# A minibinder against the strands and loops of AmmeMemoRadiSam system protein A

The binder covers a varied surface on AmmeMemoRadiSam system protein A from Oceanospirillales: strands that offer backbone hydrogen bonds, a patch of hydrophobic side chains, and a loop rich in charged and aromatic residues.

Target sequence: MRFTDNSANYSAKSAVEKDSGSLHKNRADRYTAGDRRLLLDLARRVVQAGVSEETFSKPAISDTHLALNSPAASFVTLKLNNQLRGCIGNLEANSSLIDSVLRNSYLAAFKDHRFEPVRADELDGLSYEISILTPAEPLLVNSEAELLKKLRPNVDGLIFEARGRKATFLPAVWEQLKEPKLFLNHLRQKAGLASDYWSDDVKCFVYQAIKISEKDNDQS

Starting binder sequence: MEPRFVLLEGSFDPETGRVTVALRDENDPRGRLFINEVPAPADRADRVIEFYREDAPDGAIFLD

Predicted starting complex, target first:
């Protein structure tokens, strides 16, 4: 699929310096219902255009959606019959949220090679979920015990960095790894470290995800 | 300023059914590796690894 950019607005990078400061406490309030509907509509339109092999034209984004032009990382998840159909995203907020969602919608539908590309007969059955990641912030800890006390189940995504490696679990992983000790053990294994690895070179970062889905925006 | 991941290693573990990749961000001056691990059917593991080598746009990855 090809993207054309009909927007002349490059303000996404200039908006990086100052936005809402304490997103961690009130994450659901950042995006209006209109913002959420627009993002979901864009994701759906990208997938529809990709199935038809049409060029997708990025729309101009009005000032009423200014938050969507700010840098943010996202993951786009497609489900079919309540099963994962594709999920692609990025951790780094190097493009506007809109550009991130457009790109990741295409990738989830057509380049998640765990699955075949989405077909036309699947379009009506797809559901869309967008996870918007807050910026990762250092979590200052001096021991594993301190990390386990500060880590918030069902809230925090964790980046664990040691020995020149880093790996992450998104907040959704808590659904399967509900105990902080298990969560941390598996994350260290994912990073290729001993499951109980700890040293003074450990650095931790936490972030949160704002989940947007068609169920949340559909009052029918 | 945008991440530019280059695949250094990719492998499939048939006991766990998971692909593991080690990615270097060429824009990270410290050269740290991002390790990602995802489930994949055995007959798709090579294509999953090739996503990180050939099809990944700057910064795009997938997670389980």
């Amino acid at each position: 699929m090809r993207f054309t950019d009909n927007s002349a607005n490059y303000s996404a990078k200039s908006a990086v310096e100052k936005d809402s400061g304490s997103l961690h406490k009130n994450r659901a309030d950042r995006y209006t219902a209109g913002d959420r509907r627009l993002l979901l509509d864009l994701a759906r339109r990208v997938v529809q255009a990709g199935v038809s092999e049409e060029t997708f034209s990025k729309p101009a984004i009005s000032d009423t959606h200014l938050a969507l032009n700010s840098p943010a990382a996202s993951f786009v998840t497609l489900k079919l019959n309540n099963q994962l159909r594709g999920c692609i995203g990025n951790l780094e907020a190097n493009s506007s949220l809109i550009d991130s969602v457009l790109r990741n919608s295409y990738l989830a539908a057509f380049k998640d090679h765990r699955f075949e590309p989405v077909r036309a007969d699947e379009l009506d059955g797809l559901s869309y979920e967008i996870s918007i990641l807050t910026p990762a912030e250092p979590l200052l800890v001096n021991s594993e015990a301190e990390l386990l006390k500060k880590l918030r189940p069902n809230v925090d995504g964790l980046i664990f960095e040691a020995r020149g490696r880093k790996a992450t679990f998104l907040p959704a992983v808590w659904e399967q790894l509900k105990e902080p000790k298990l969560f941390l053990n598996h994350l260290r294994q994912k990073a290729g470290l001993a499951s109980d690895y700890w040293s003074d070179d450990v650095k931790c970062f936490v972030y949160q995800a704002i989940k947007i889905s068609e169920k949340d925006n559909d009052q029918s | 300023m945008e991440p530019r991941f280059v695949l250094l290693e990719g492998s499939f573990d048939p006991e766990t059914g998971r692909v593991t990749v080690a990615l270097r961000d060429e824009n990270d001056p410290r050269g740290r590796l991002f390790i990602n691990e995802v489930p994949a059917p055995a007959d798709r593991a090579d294509r999953v690894i090739e996503f990180y080598r050939e099809d990944a746009p700057d910064g795009a990855i997938f997670l389980d």

The 64-residue binder pairs its third strand with the target backbone at Lys166. Its helix and the preceding loop meet the target loop around His113 and Arg114, while its tail lies over target Phe75, Ile88 and Leu91. All structures here are predicted, and every binding outcome is inferred from them without any measurement. Each design is compared with the current lead, initially the starting sequence.

## The paired strand and the helix

I35Y, on the binder's third strand, leaves predicted binding about the same. Tyrosine keeps the backbone hydrogen bond to target Lys166 and the packing against Ala191, and also reaches Arg165. The extra contact brings no clear benefit, so isoleucine stays.

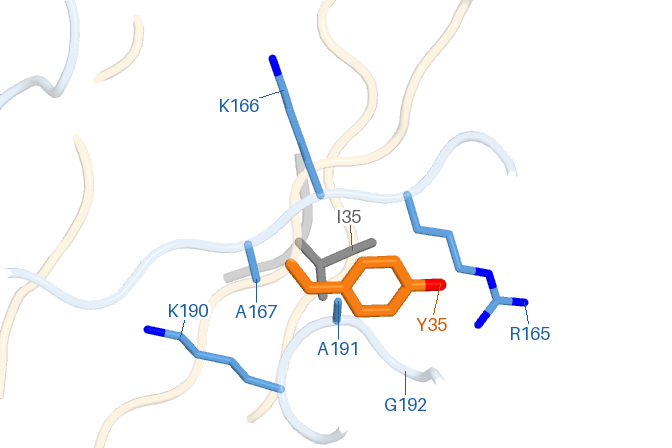
I35Y is shown near target Arg165, Lys166 and Ala191, with the old side chain gray, the new one orange and target residues blue. Each close-up shows one of several predicted models, with close polar atoms joined by dashes; the text counts only contacts that most of the models share.

F51Q, in the helix, gives a far poorer predicted binder. Phenylalanine rests against target Ile88, Lys111 and His113. Glutamine still touches His113 and hydrogen-bonds to the backbones of Lys111 and His113, but loses the other packing. Polar bonds probably cannot repay the loss of hydrophobic cover over Ile88.

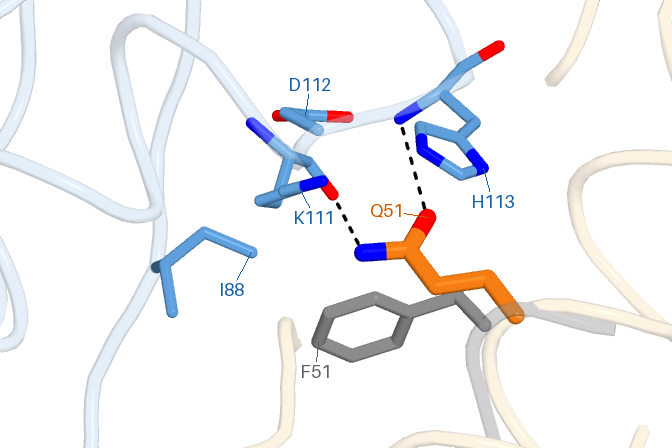
F51Q is shown with target Ile88, Lys111 and His113.

## The tail and the hydrophobic patch

In the tail, I61H is computed to be roughly neutral and is not kept. Histidine lies against target Leu91 as isoleucine does, although the backbone hydrogen bond to Gly89 disappears. The contacts do not explain why that loss costs so little.

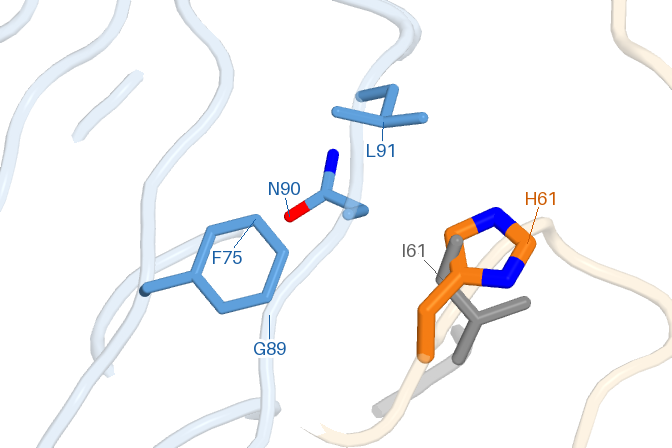
I61H is shown with target Phe75, Gly89 and Leu91.

L63P, two residues along, is predicted to strengthen binding, and this design becomes the current lead. Leucine contacts target Phe75 and Leu170, whereas proline contacts Phe75 and Cys87. Binder Asp64 gains packing with target Phe169 and a salt bridge to Lys190, and binder Asp55 pairs with target Lys111, although binder Phe62 loses target Arg114. Proline restricts the backbone, so it may hold the tail in a shape that suits this patch.

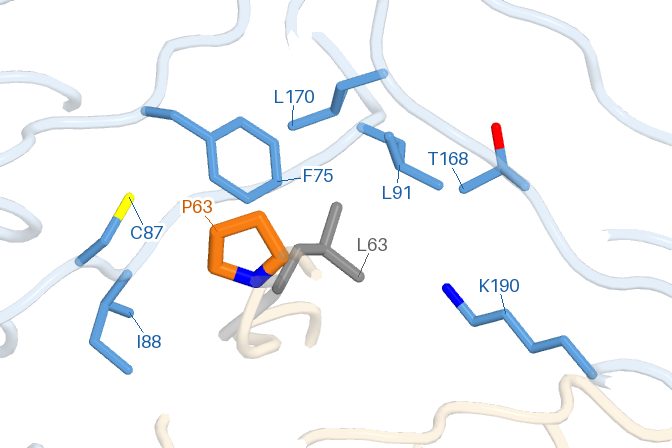
L63P is shown with target Phe75, Cys87 and Leu170.

## On either side of the helix

P41D/R47T/G59H, spanning the helix and both flanking loops, is computed to be strongly unfavorable. In the current lead, binder Pro41 grazes target Arg114, binder Arg47 leans on target His113, and the backbone of binder Gly59 hydrogen-bonds to target Asn90. The edited binder cannot be placed reliably, so there are no new contacts to read, and the blame cannot be divided among the edits.

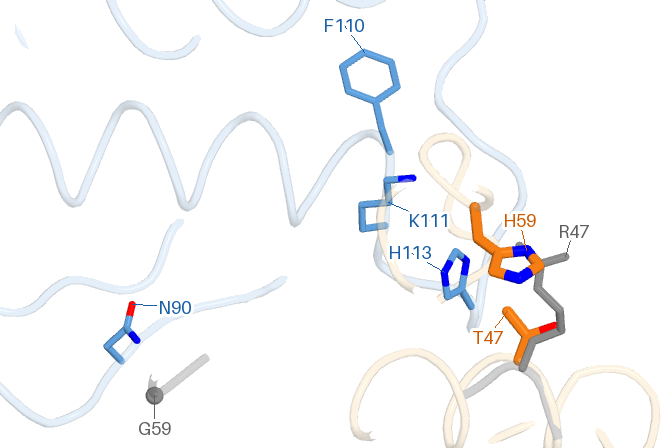
G59H and R47T are overlaid on the earlier pose near target Asn90 and His113.

G59Y alone is predicted to weaken binding. Tyrosine trades glycine's bond to target Asn90 for packing against Ile88, Arg103 and Leu107, plus a hydrogen bond to Arg103. Elsewhere, binder Asp55 loses its salt bridge to target Lys111, and binder Arg44 its hydrogen bond to the target Phe115 backbone. Making room for the ring may shift the binder at the expense of these contacts.

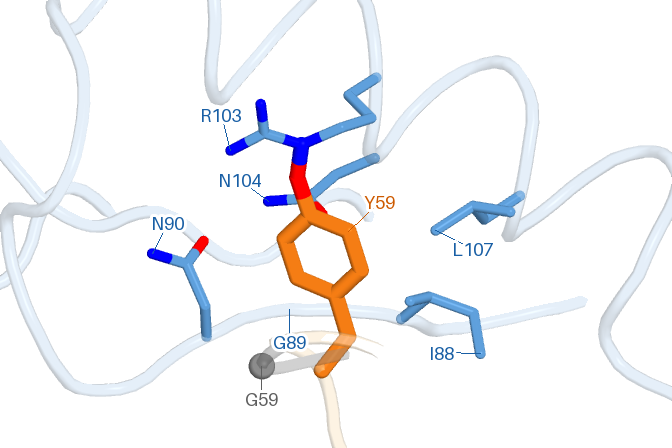
G59Y is shown near target Ile88, Arg103 and Leu107, with the old binder overlaid on the new pose.

With V38E, on the third strand, the design is a much poorer predicted binder. Valine sits against target Arg114, and glutamate might seem a natural partner for arginine, yet no dependable binding arrangement emerges. The site may need compact nonpolar packing, or the strand may depend on valine's preference for an extended backbone.

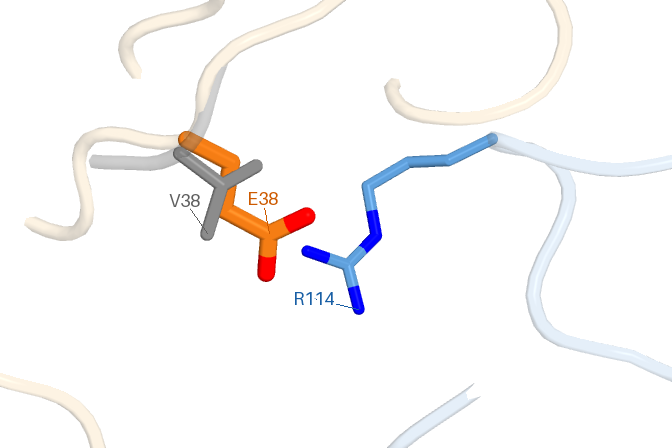
V38E is overlaid on the earlier pose beside target Arg114.

A40Y, in the following loop, is predicted to weaken binding greatly. Alanine only brushes target Arg114, and tyrosine finds no consistent partner. Binder Asp64 gains target Val173, but binder Arg44 and Val48 lose their contacts with target Phe115 and Arg114, respectively. The added bulk seems to disturb the fit around this target loop.

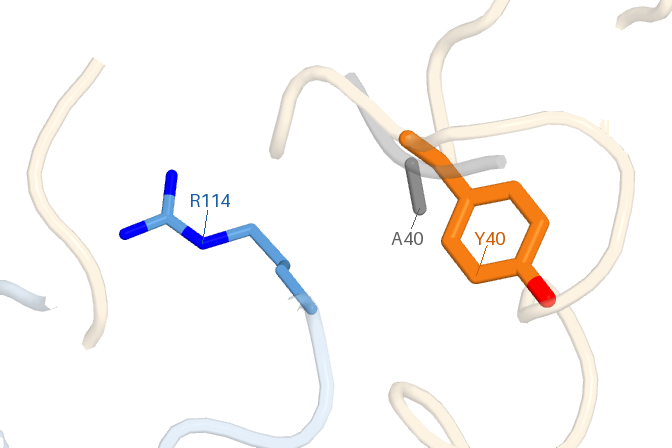
A40Y is shown beside target Arg114.

## The start of the paired strand and the chain ends

R32I, just before the third strand, is computed to be favorable and joins L63P in the current lead. Arginine forms a salt bridge with target Glu161 but also puts positive charge near Lys166. Isoleucine keeps the packing against Glu161 and Gly164 and extends it to Arg165 and Lys166. Added nonpolar contact and relief of local repulsion plausibly outweigh the lost bridge, though binder Arg30 now approaches target Lys166 instead.

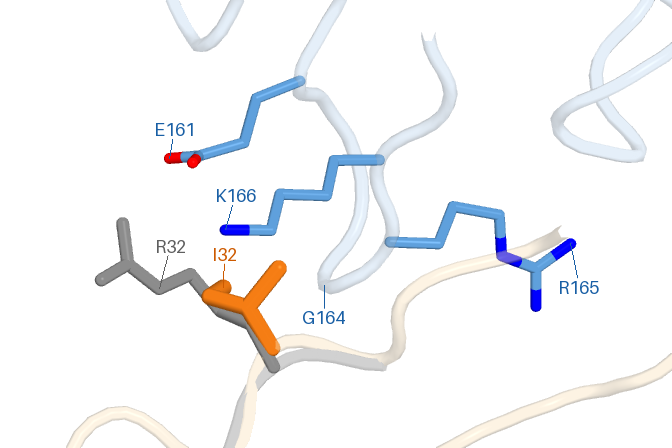
R32I is shown with target Glu161, Gly164, Arg165 and Lys166.

Next door, L33Y makes a poorer predicted binder. Both residues form the same backbone hydrogen bonds with target Gly164 and Lys166, so local contacts do not explain the result. Farther away, binder Asp55 loses its hydrogen bond to target His113, and binder Asp25 nears the similarly charged target Glu92.

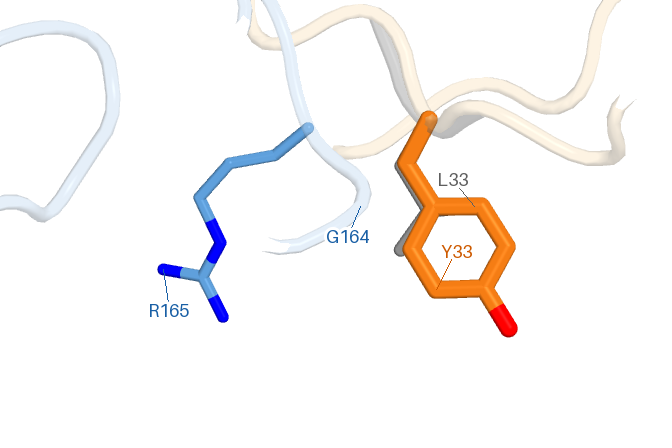
L33Y is shown with target Gly164 and Arg165.

E2P/F34L/D58R changes the amino-terminal loop, the third strand and the loop after the helix, and is predicted to weaken binding sharply. Binder Phe34 spans target Leu91, Lys166 and Thr168, while leucine reaches only Leu91. Binder positions 2 and 58 both lose target Asn94, and the new Arg58 sits near the positive target Arg103. Hydrogen bonds to target His113 and Arg114 also go. This design alone cannot separate these effects.

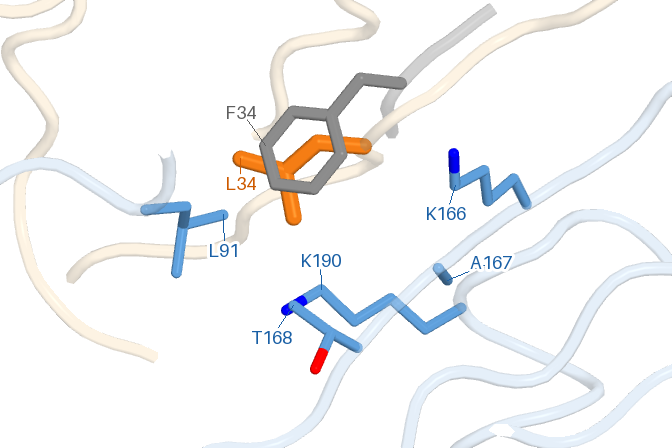
F34L is shown with target Leu91, Lys166 and Thr168.

E2P/D58R/F62Y, which combines the same loop edits with one in the tail, is a better predicted binder, and all three edits enter the current lead. Here binder Pro2 and Arg58 preserve the contacts with target Asn94. Tyrosine keeps phenylalanine's packing against target Ile88 and Asp112, adds Arg114, and hydrogen-bonds to the His113 backbone, although binder Asp55 loses its own bond to His113. A ring tipped with a hydroxyl suits this boundary between nonpolar and polar surface. Together, the two designs suggest that F34L hurts and F62Y helps, but neither edit is tested alone.

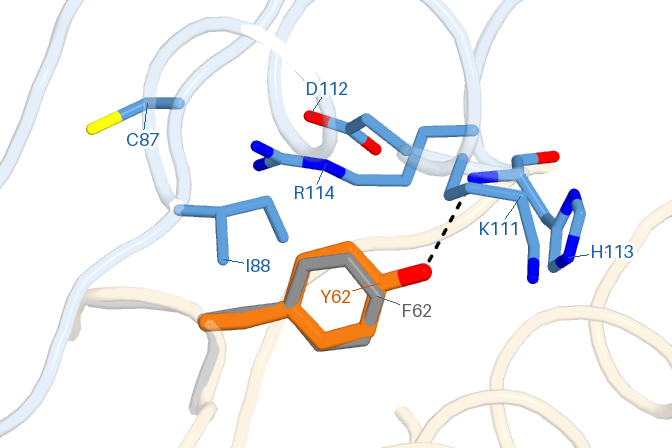
F62Y is shown with target Ile88, Asp112, His113 and Arg114.

## The binder's loops and third strand

R44Y, just before the helix, is computed to be highly unfavorable. Arginine lies along target Arg114, Phe115 and Glu116, hydrogen-bonds to the His113 backbone and forms a salt bridge with Glu116. With tyrosine, the binder's placement becomes uncertain, probably because a rigid, neutral ring cannot supply that combination of reach and charge.

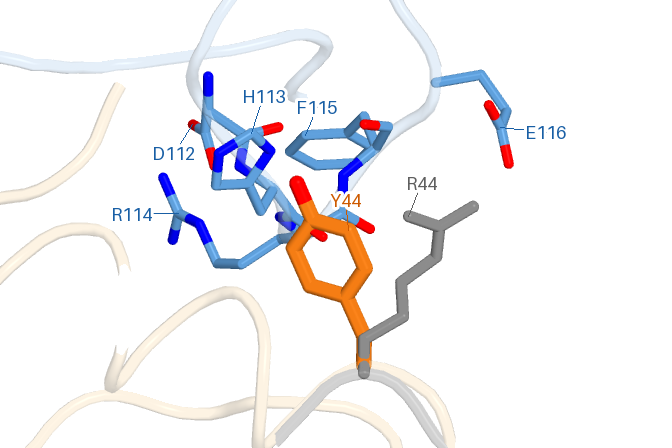
R44Y is overlaid on the earlier pose near target His113, Arg114, Phe115 and Glu116.

Back before the third strand, I32V makes no appreciable difference to predicted binding, and isoleucine stays. Valine touches the same target residues, Glu161, Gly164, Arg165 and Lys166, so either branched nonpolar side chain appears sufficient.

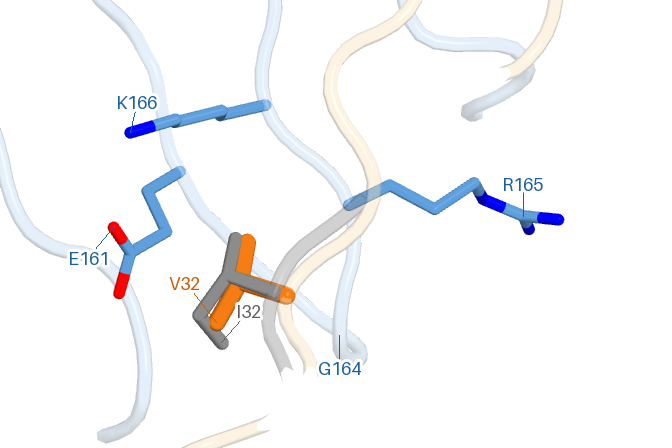
I32V is shown with target Glu161, Gly164, Arg165 and Lys166.

Near the amino terminus, P3Y is computed to be unfavorable. Proline rests on target Glu92, whereas tyrosine makes no lasting contact, and binder Pro2 loses target Asn94. New salt bridges from binder Arg4 and Asp25 to target Glu92 and Lys166, respectively, apparently do not compensate. Proline's stiffness may help position this end of the chain.

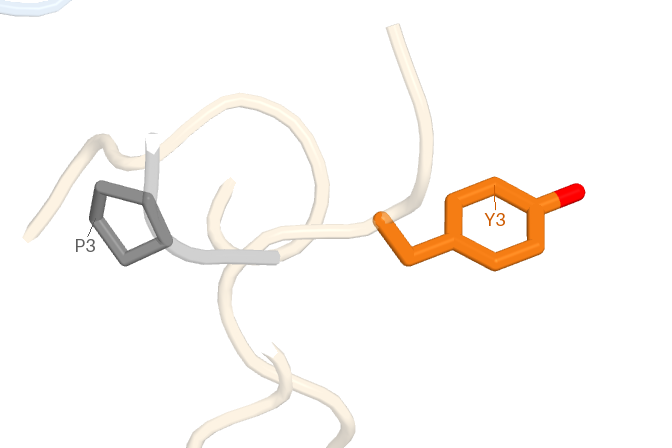
P3Y is shown with the old binder overlaid on the new pose.

Predicted binding is essentially unchanged by E37S, on the third strand, and the edit is not carried forward. Glutamate and serine both contact target Lys190, which suggests that negative charge contributes little here.

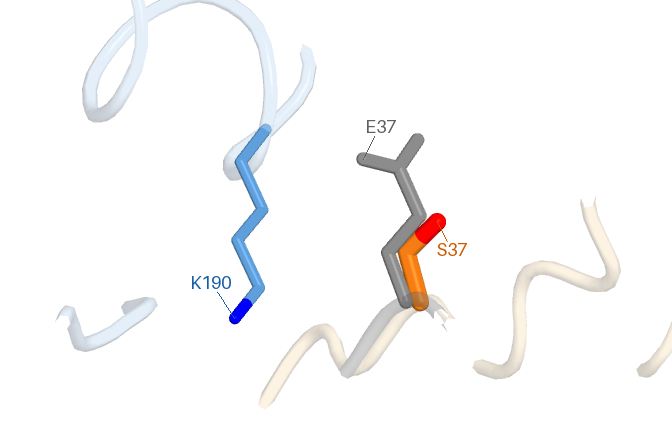
E37S is shown beside target Lys190.

P41I, in the loop between strand and helix, yields a far poorer predicted binder. Proline makes only glancing contact with target Arg114, yet the isoleucine design has no reliable position on the target. The earlier design containing P41D behaves likewise, consistent with proline shaping the loop that presents binder Arg44.

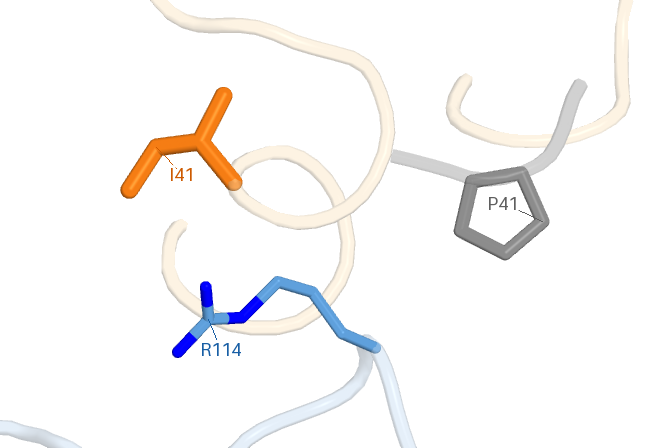
P41I is overlaid on the earlier pose beside target Arg114.

## The whole interface

The best design carries E2P/R32I/D58R/F62Y/L63P and is a far better predicted binder than the start, with a confidently modelled interface.

Final binder sequence: MPPRFVLLEGSFDPETGRVTVALRDENDPRGILFINEVPAPADRADRVIEFYREDAPRGAIYPD

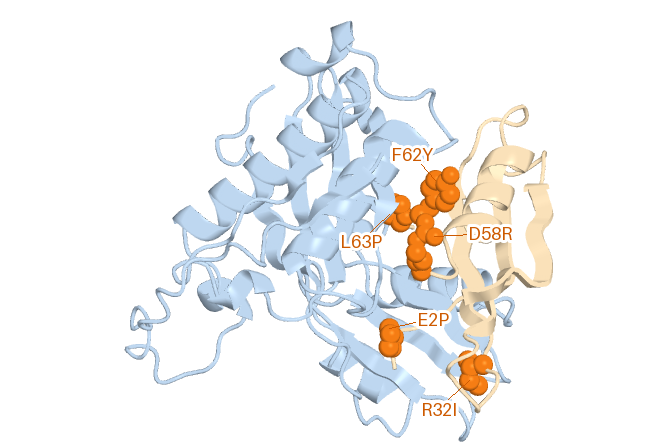
The final complex is shown with the target pale blue, the binder pale orange and side chains that differ from the start as orange spheres.

The predictions favor a close fit around the target's Ile88 and its His113 to Glu116 loop. On the binder, that means a long, positive arginine at 44, a hydrophobic ring at 51, compact valine at 38 and probably tyrosine at 62. Along the paired strand they favor a branched nonpolar residue at 32, leucine over tyrosine at 33 and probably phenylalanine at 34. In the tail, proline at 63 suits target Phe75 and Cys87.

Binder positions 35, 37 and 61 tolerate the substitutions tried. The changes to avoid are polar replacements at 38 and 51, a neutral ring at 44, and bulkier residues in place of binder Pro3, Ala40, Pro41 or Gly59, which touch the target lightly but appear to keep their neighbors in position.